Design review of a nanobody against a Fodinibius FAS1 domain-containing protein

The starting design was a nanobody that sat against its target, a FAS1 domain-containing protein from Fodinibius, using its CDR3 loop and a neighbouring patch of framework. All structures and outcomes described here were predicted by computation, and none was measured in an experiment.

Target sequence, possibly a single domain of the protein: MKYFQKIFRFALTLSLLIAFSDVHAQSILEKLKSNSQTSQFAQALENTGVDNRINQAGPFTVFAPTNAAFDKLSVGQKSDSNLLLNHILTGMATERSLRAMSDITCLSGKTISVQNKNSTNLTIESNRISVSNIKTSNGVIHIIDGVIK

Starting nanobody: QVQLVESGGGLVQTGGSLRLSCAASGRTSSLAAMGWFRQAPGKEREFVSSIYLSDGTTFYANSVKGRFTISRDNAKNTVYLQMNSLKAEDTAVYYCAAARSPGGFLPDELNYNYWGQGTQVTVSS

A model of the two together, with the target as the first chain:
């Protein structure tokens, strides 16, 4: 049966793709692009060339705005490289280590505050972390509900 | 390749002081930063303090700011933690750690490559 062989080959191909993807962990940029909540921020990183700052071995930490938060920015803000660089740290900064600090310094040189360190509502420069500790091949992502300006 | 040995722990009264030392040996020229973490019984290990070896920039956990001072002696490959105004909550095993990467977020233990065996600090009331 020709359609039976087609289904078998498709299933075998899908299994191989899953196996290969398990061997190659995704980078920060790849994860941001594939996540439906952070795709606008990822596009802005590519459009400005800021993505070149995180296309390295790292590790890096990225505070990624949701699309809902990013949509509120003006066109000029979405293309502002310094604003985008406010969202990037060098090194691994997990949620737990962020809670130990009162402030941190971004790749832009901006010092941003860490608030609500003893609650479920950890905030970075008044932006709530909604999803923390997304592991990648070259760092960690935290999704935030606003933009670090 | 790098070995870290802590010393200076002990028993001290609340309000007292201790000075911890951590001596690094081996391939120490590869190190960019050193620091201290601590673990109390039944708790997760937590950041205390760290220092960049190149320029002496320091970092402190909020719980120890103003009471603890980290310093370095690069000629001896040693860092020190001066602990003043000690509280019962400072009771823990203190671990020295060292990092090869210069650009890391030093409060996060995931950025450290080498760890000491630890030294006990006990603060009695």
């Amino acid at each position: 049966m020709k359609y039976f062989q087609k289904i078998f080959r498709f299933a075998l191909t899908l299994s191989l793709l899953i196996a290969f993807s398990d061997v190659h962990a995704q980078s920060i940029l790849e994860k941001l692009k594939s996540n439906s909540q952070t795709s606008q921020f990822a596009q802005a990183l590519e459009n400005t060339g800021v993505d070149n700052r995180i296309n390295q071995a790292g590790p890096f930490t990225v505070f990624a705005p949701t699309n809902a938060a990013f949509d509120k920015l003006s066109v000029g803000q979405k293309s502002d490289s310094n604003l985008l660089l406010n969202h990037i740290l060098t090194g691994m900064a997990t949620e737990r280590s962020l809670r130990a600090m009162s402030d941190i310094t971004c790749l832009s040189g901006k010092t941003i505050s860490v608030q609500n360190k003893n609650s479920t509502n950890l905030t970075i420069e008044s932006n709530r972390i909604s999803v923390s500790n997304i592991k990648t091949s070259n760092g960690v992502i935290h999704i935030i509900d606003g933009v670090i300006k | 390749q790098v070995q870290l040995v802590e010393s200076g722990g002990g028993l001290v009264q609340t309000g007292g002081s201790l000075r911890l030392s951590c001596a690094a040996s081996g391939r120490t020229s590869s190190l960019a930063a050193m620091g201290w973490f601590r673990q109390a019984p039944g708790k997760e290990r937590e950041f205390v303090s760290s220092i960049y070896l190149s320029d002496g920039t320091t970092f402190y956990a909020n719980s120890v700011k103003g009471r603890f001072t980290i310093s370095r002696d690069n000629a001896k490959n040693t860092v020190y933690l001066q602990m003043n105004s000690l509280k019962a909550e400072d009771t823990a095993v203190y671990y020295c750690a060292a990092a090869r990467s210069p650009g890391g977020f030093l409060p996060d233990e995931l950025n450290y490559n080498y760890w000491g065996q630890g030294t006990q600090v006990t603060v009695s009331s």

Numbering runs sequentially along each chain and follows no antibody scheme. In the binder's CDR3, Phe105 lay among mostly nonpolar target residues, Pro107 rested on the target's Met101, and Asp108, Leu110 and Asn111 gathered around the target's Met92. The backbone of binder Gly103 hydrogen-bonded to target Thr90. From the framework, Glu44 formed a salt bridge with target Arg96, which also bonded to the backbone of binder Arg45. Framework Phe47 leaned on target Met101, and framework Asn62 hydrogen-bonded to target Ala100 and Ser102. Each mutant was compared with the baseline, meaning the best design up to that point.

The first mutant, p.Leu110Ile, replaced the CDR3 leucine that lay against target Met92. It was annotated as strongly affinity-reducing in the prediction. The nanobody could no longer be placed reliably on the target. Isoleucine is as large and nonpolar as leucine but branches closer to the backbone, so shape may matter here as well as hydrophobicity.

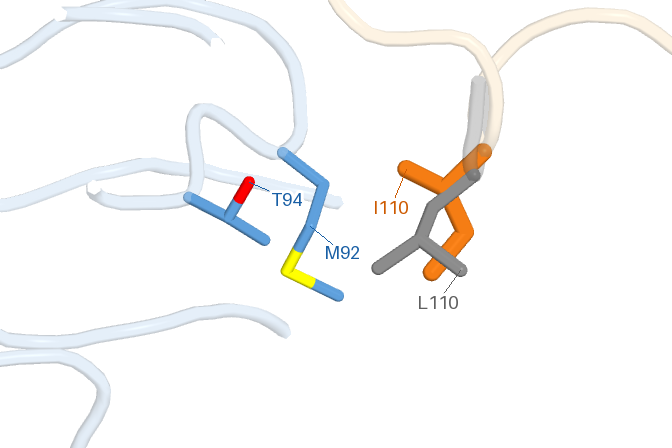
The p.Leu110Ile swap, with the old side chain in gray, the new one in orange, and target Met92 and Thr94 in blue. In every panel, a dashed line is a polar contact in that particular model; some don't hold up in repeat predictions, and the text doesn't count them.

The swap p.Leu110Phe put an aromatic ring in place of the same leucine beside target Met92. If tested, it should come out behind the baseline. No dependable binding arrangement emerged. A broad, rigid ring probably fits against the methionine less well than leucine does.

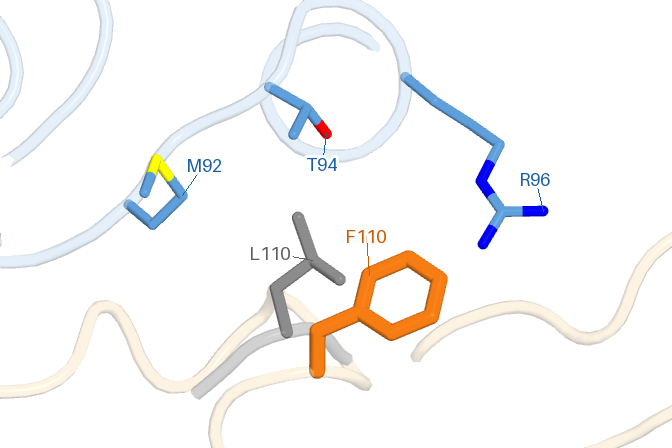
The p.Leu110Phe swap with target Met92, Thr94 and Arg96.

In p.Gly104Thr, threonine replaced a CDR3 glycine that only grazed target Thr90 and Gly91. The bottom line was greatly improved predicted binding, and this mutant became the baseline. Binder Thr104 hydrogen-bonded with target Thr90, drawing on the backbone and side chain of each, while binder Phe105 lost its packing against target Met92. Threonine plausibly supplied a polar partner for this target loop, and it may also have steadied CDR3 by removing a flexible glycine.

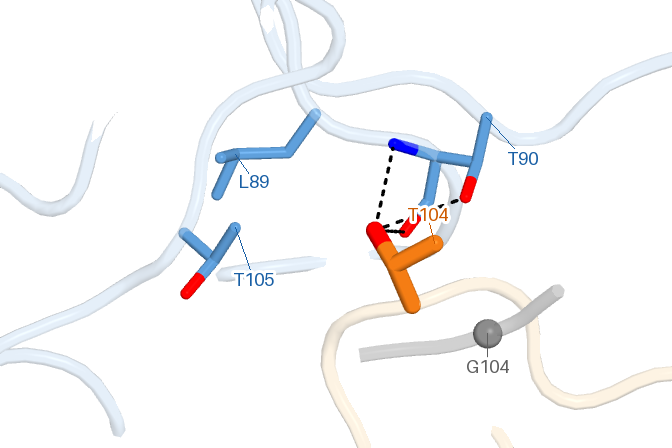
The p.Gly104Thr swap with target Leu89, Thr90 and Thr105, the old binder superimposed on the new pose.

Next, p.Pro107Lys changed the CDR3 proline resting on target Met101. Its computed annotation was sharply affinity-reducing. The model settled on no trustworthy complex. Proline both restrains the backbone and offers a compact nonpolar surface, and a long, charged lysine probably did neither job.

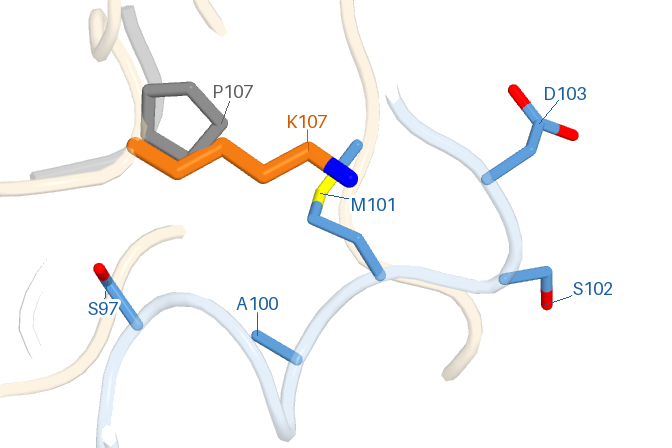
The p.Pro107Lys mutant overlaid on the earlier pose, with target Ser97, Ala100, Met101, Ser102 and Asp103.

The mutant p.Asn111Tyr altered a CDR3 asparagine that lay against target Gly91 and Met92 and hydrogen-bonded to the Met92 backbone. In a test, it would be expected to fall far behind the baseline. The tyrosine made no lasting contact with the target. Binder Glu44 lost its packing on target Arg96, and binder Asp108 lost its contact with target Ala93 and its bond to the target's Thr94 backbone. A new salt bridge from binder Lys65 to target Asp103 did not compensate. Losing the asparagine's hold appears to have shifted the wider interface.

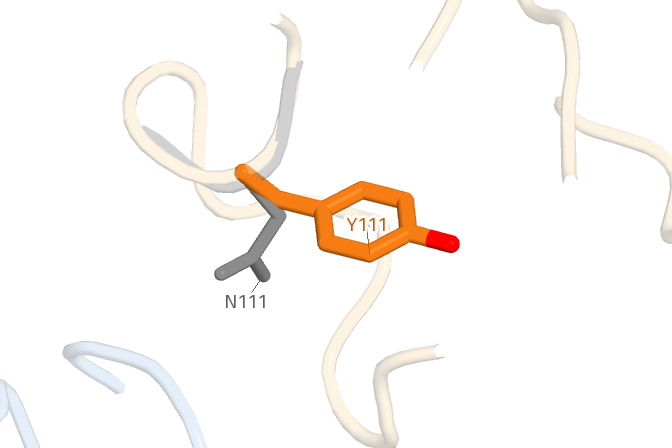
The p.Asn111Tyr swap, the old binder superimposed on the new pose, with no target residue near enough to draw.

With p.Asp108Thr, the change fell on a CDR3 aspartate that nestled against target Met92, Ala93, Thr94 and Ser97, hydrogen-bonding to the Thr94 backbone and the Thr94 and Ser97 side chains. The prediction came down to much poorer binding. No reliable pose was found. A carboxylate can accept hydrogen bonds from several directions at once, which threonine's shorter, neutral side chain probably could not reproduce.

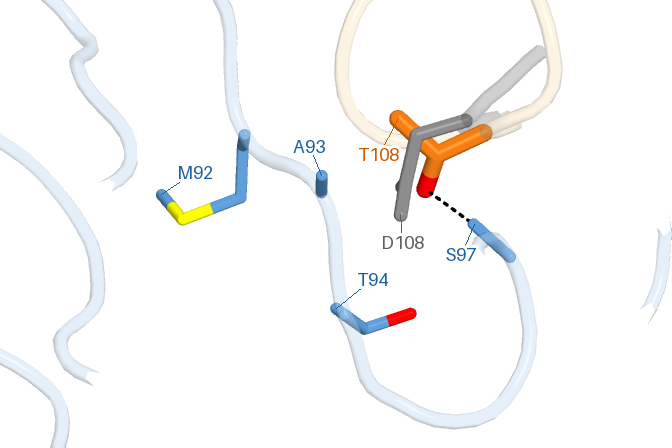
The p.Asp108Thr swap with target Met92, Ala93, Thr94 and Ser97.

The swap p.Asp108Pro exchanged the same aspartate, the partner of target Thr94 and Ser97, for proline. The prediction marked it as heavily affinity-reducing. Its position on the target was left uncertain. Proline has no side-chain group for hydrogen bonding, and its ring may also have distorted the loop.

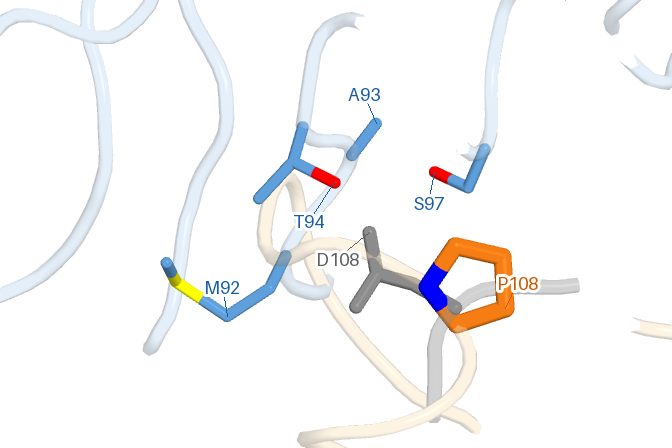
The p.Asp108Pro mutant overlaid on the earlier pose, with target Met92, Ala93, Thr94 and Ser97.

In CDR2, p.Asp55Gly removed a side chain that had no consistent contact with the target. If tested, this mutant should come out ahead of the baseline, and it was carried forward with Thr104. The glycine had no consistent contact either, so the contacts did not explain the gain. An indirect effect of loop geometry or reduced negative charge is possible.

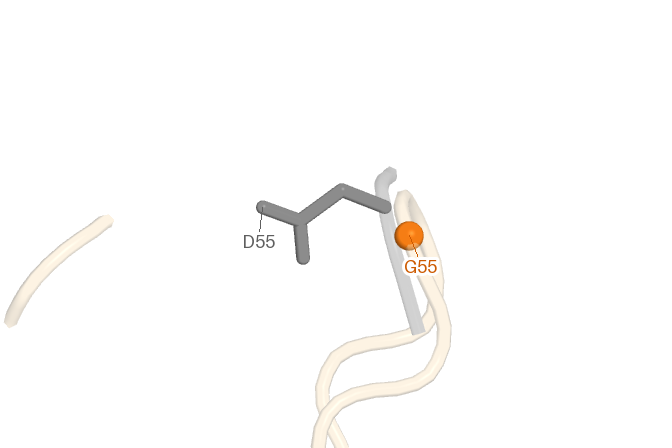
The p.Asp55Gly swap, with no target residue near enough to draw.

The mutant p.Phe105Thr replaced a CDR3 phenylalanine that, in this baseline, touched target Leu89, Met92, Ala93, Ser97 and Ile104 and shared a backbone hydrogen bond with target Thr90. The bottom line was far poorer modelled binding. The nanobody had no well-defined placement. Threonine was probably too small to cover the largely nonpolar surface that the ring had occupied.

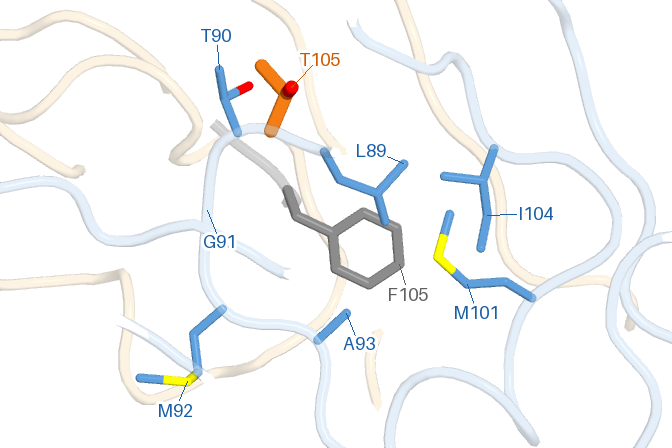
The p.Phe105Thr swap among target residues including Leu89, Thr90, Met92, Ala93 and Ile104.

The swap p.Asp108Thr then recurred on the baseline carrying Gly55, where the aspartate still bonded to target Thr94 and Ser97. Its predicted annotation was strongly affinity-reducing. Once more there was no dependable pose, which suggests that the CDR2 change had not eased the reliance on this aspartate.

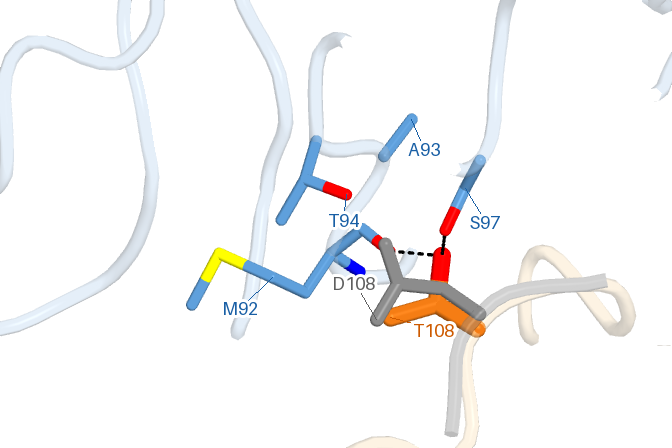
The p.Asp108Thr swap in the Gly55 binder, with target Met92, Ala93, Thr94 and Ser97.

In p.Asn111Leu, a nonpolar side chain of similar size replaced the asparagine bonded to the backbone of target Met92. Put to a test, it should trail the baseline by a wide margin. No convincing complex was obtained. Leucine approximates asparagine's shape but lacks its amide, pointing to the hydrogen bond as the likely missing piece.

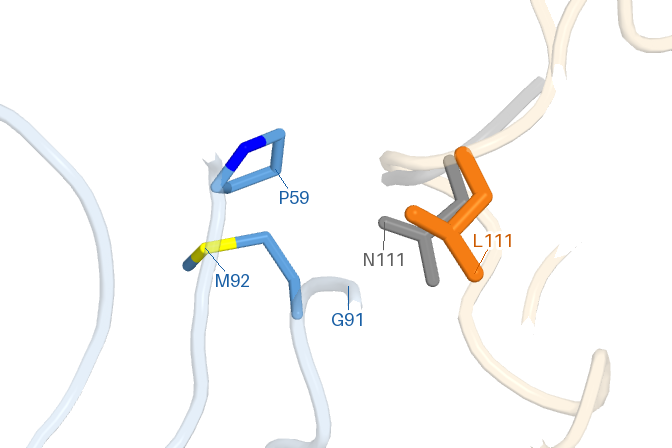
The p.Asn111Leu mutant overlaid on the earlier pose, with target Pro59, Gly91 and Met92.

The mutant p.Asn111Ser placed a smaller polar residue where the asparagine met target Gly91 and Met92. The upshot was much poorer predicted binding. The model could not position it with any certainty. Serine can hydrogen-bond, but it may be too short to reach the target backbone, so polarity alone seemed insufficient.

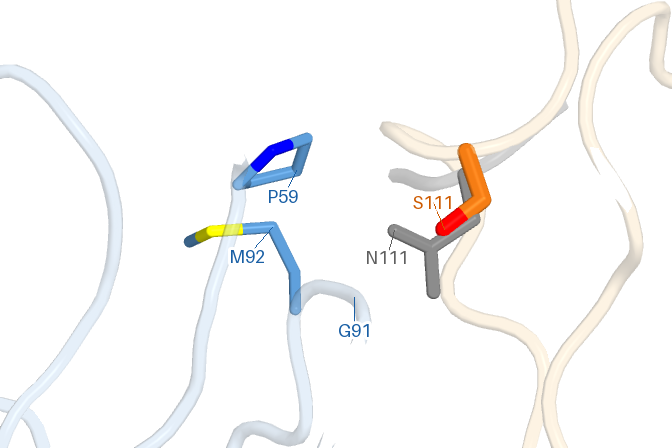
The p.Asn111Ser mutant overlaid on the earlier pose, with target Pro59, Gly91 and Met92.

With p.Asp108Gln, a longer, neutral amide replaced the carboxylate held by target Thr94 and Ser97. It was annotated as severely reducing computed affinity. No credible arrangement resulted. Extra length and lost charge could each have upset the closely spaced hydrogen bonds, and this swap did not separate the two.

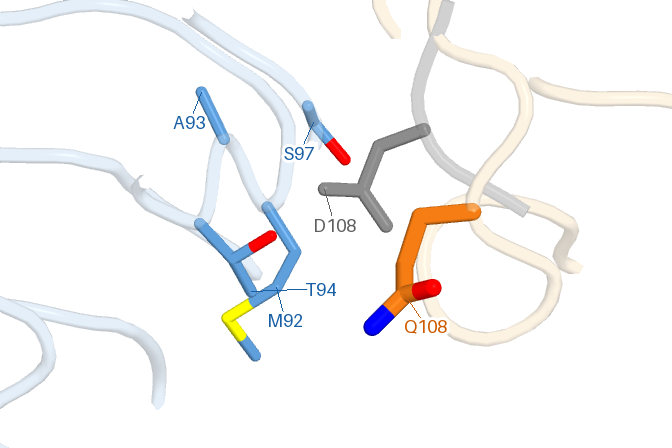
The p.Asp108Gln swap with target Met92, Ala93, Thr94 and Ser97.

The swap p.Pro107Asn introduced a small, uncharged polar residue in place of the proline on target Met101. If tested, it would be expected to land far behind the baseline. Its placement was unresolved. Since lysine had fared similarly, loss of the proline's rigidity or nonpolar contact is a likelier cause than charge.

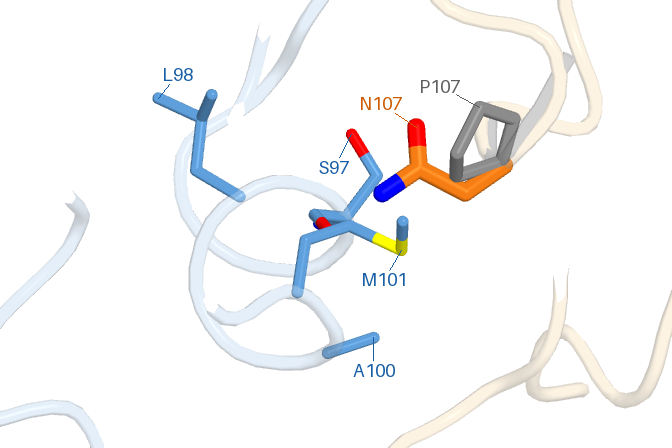
The p.Pro107Asn mutant overlaid on the earlier pose, with target Ser97, Leu98, Ala100 and Met101.

In p.Asn111Lys, a long, positive side chain replaced the asparagine beside target Gly91 and Met92. The bottom line was a large drop in predicted binding. The complex could not be modelled reliably. Lysine can donate hydrogen bonds, but probably not with the reach and direction of a compact amide.

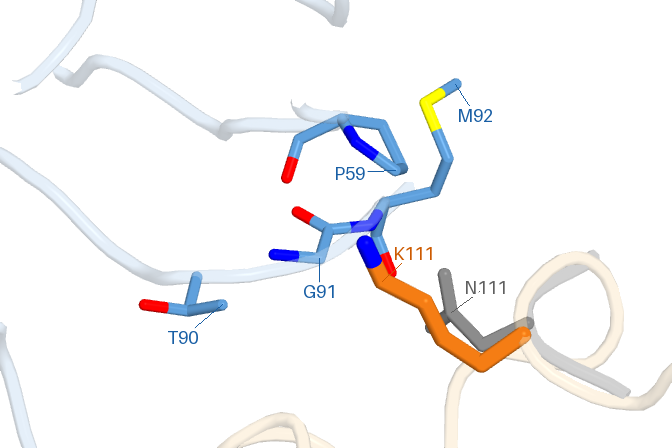
The p.Asn111Lys mutant overlaid on the earlier pose, with target Pro59, Thr90, Gly91 and Met92.

The mutant p.Asp108Asn turned the carboxylate bonded to target Thr94 and Ser97 into an amide of nearly the same shape. The computed annotation was strongly affinity-reducing. No secure pose remained. With size almost unchanged, the result suggests that the site depends on the negative charge, or on having both oxygens available as acceptors.

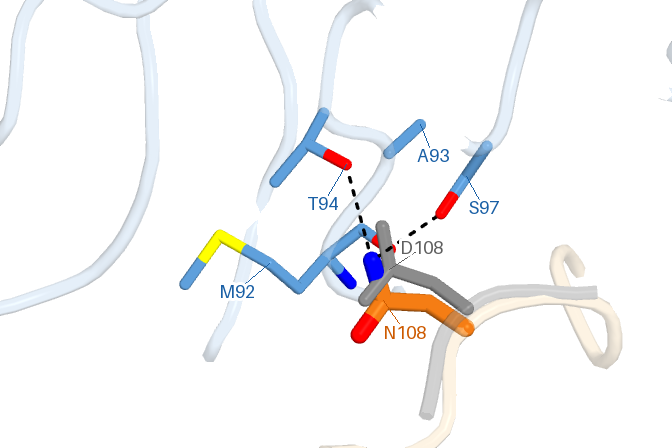
The p.Asp108Asn swap with target Met92, Ala93, Thr94 and Ser97.

With p.Leu110Glu, an acidic residue replaced the leucine lying on target Met92. In a test, it should finish far behind the baseline. The glutamate still touched Met92 and formed a salt bridge with target Lys135, while binder Thr104 made hydrogen bonds to target Thr90 that the current baseline lacked. These contacts did not account for the loss. One possibility is that drawing a charge partly out of water cost more than the salt bridge returned.

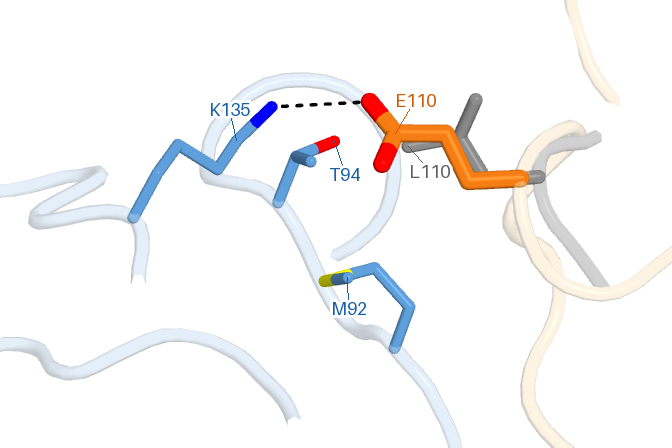
The p.Leu110Glu swap with target Met92, Thr94 and Lys135.

The swap p.Phe105Tyr added a hydroxyl to the ring that sat among target Leu89, Met92, Ala93, Ser97 and Ile104. The bottom line was improved predicted binding, and the mutant became the baseline. Binder Tyr105 kept the backbone bond with target Thr90, narrowed its packing to target Ala93 and Ile104, and gained a hydrogen bond to the backbone of target Ser97. The ring probably still filled the site while its hydroxyl satisfied a polar group at the edge.

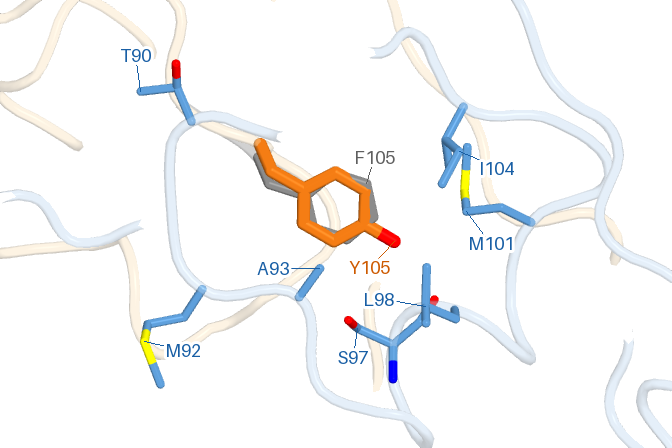
The p.Phe105Tyr swap among target residues including Thr90, Ala93, Ser97 and Ile104.

The best design overall was p.Asp55Gly + p.Gly104Thr + p.Phe105Tyr. It was predicted to bind far better than the starting nanobody, and its interface was modelled with confidence.

Final nanobody: QVQLVESGGGLVQTGGSLRLSCAASGRTSSLAAMGWFRQAPGKEREFVSSIYLSGGTTFYANSVKGRFTISRDNAKNTVYLQMNSLKAEDTAVYYCAAARSPGTYLPDELNYNYWGQGTQVTVSS

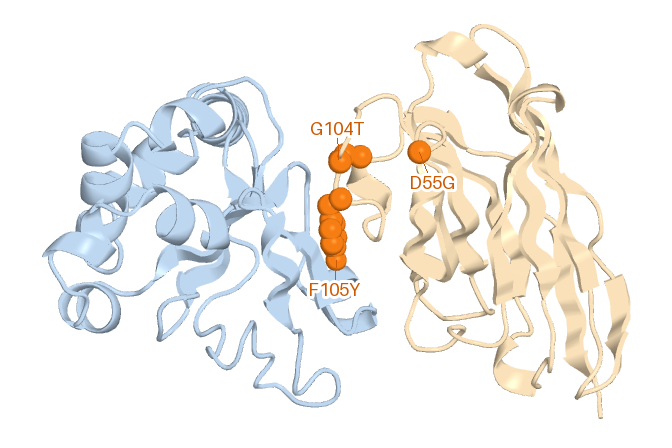
The whole final complex, with the target in pale blue, the binder in pale orange, and the side chains that differ from the start as orange spheres.

On this target, the predictions favored a binder whose CDR3 follows the stretch from target Thr90 to Ile104, combining nonpolar packing with hydrogen bonds to the target backbone. Binder position 105 did best with an aromatic ring, preferably tyrosine. Position 107 favored proline against target Met101, and position 108 favored aspartate facing target Thr94 and Ser97. Around target Met92, the preferred residues were leucine at 110 and asparagine at 111. Binder Glu44, Arg45, Phe47 and Asn62 still engaged target Arg96 and Ala100 to Ser102 in the final model, joined by a salt bridge from binder Glu109 to target Arg96, but none of these positions was varied.

The predictions also favored threonine over glycine at binder position 104 and glycine over aspartate at 55. Neither was a steady contact in the final model, so their benefit may lie in loop conformation. The changes to avoid were replacing the ring at 105 with a small polar residue, giving up the proline at 107, and disturbing 108, 110 or 111, even with near matches such as asparagine for aspartate or isoleucine for leucine. An added salt bridge was no guarantee of improvement. At the interface, the predicted gains came from adding a hydroxyl near a polar target group while keeping those core residues in place.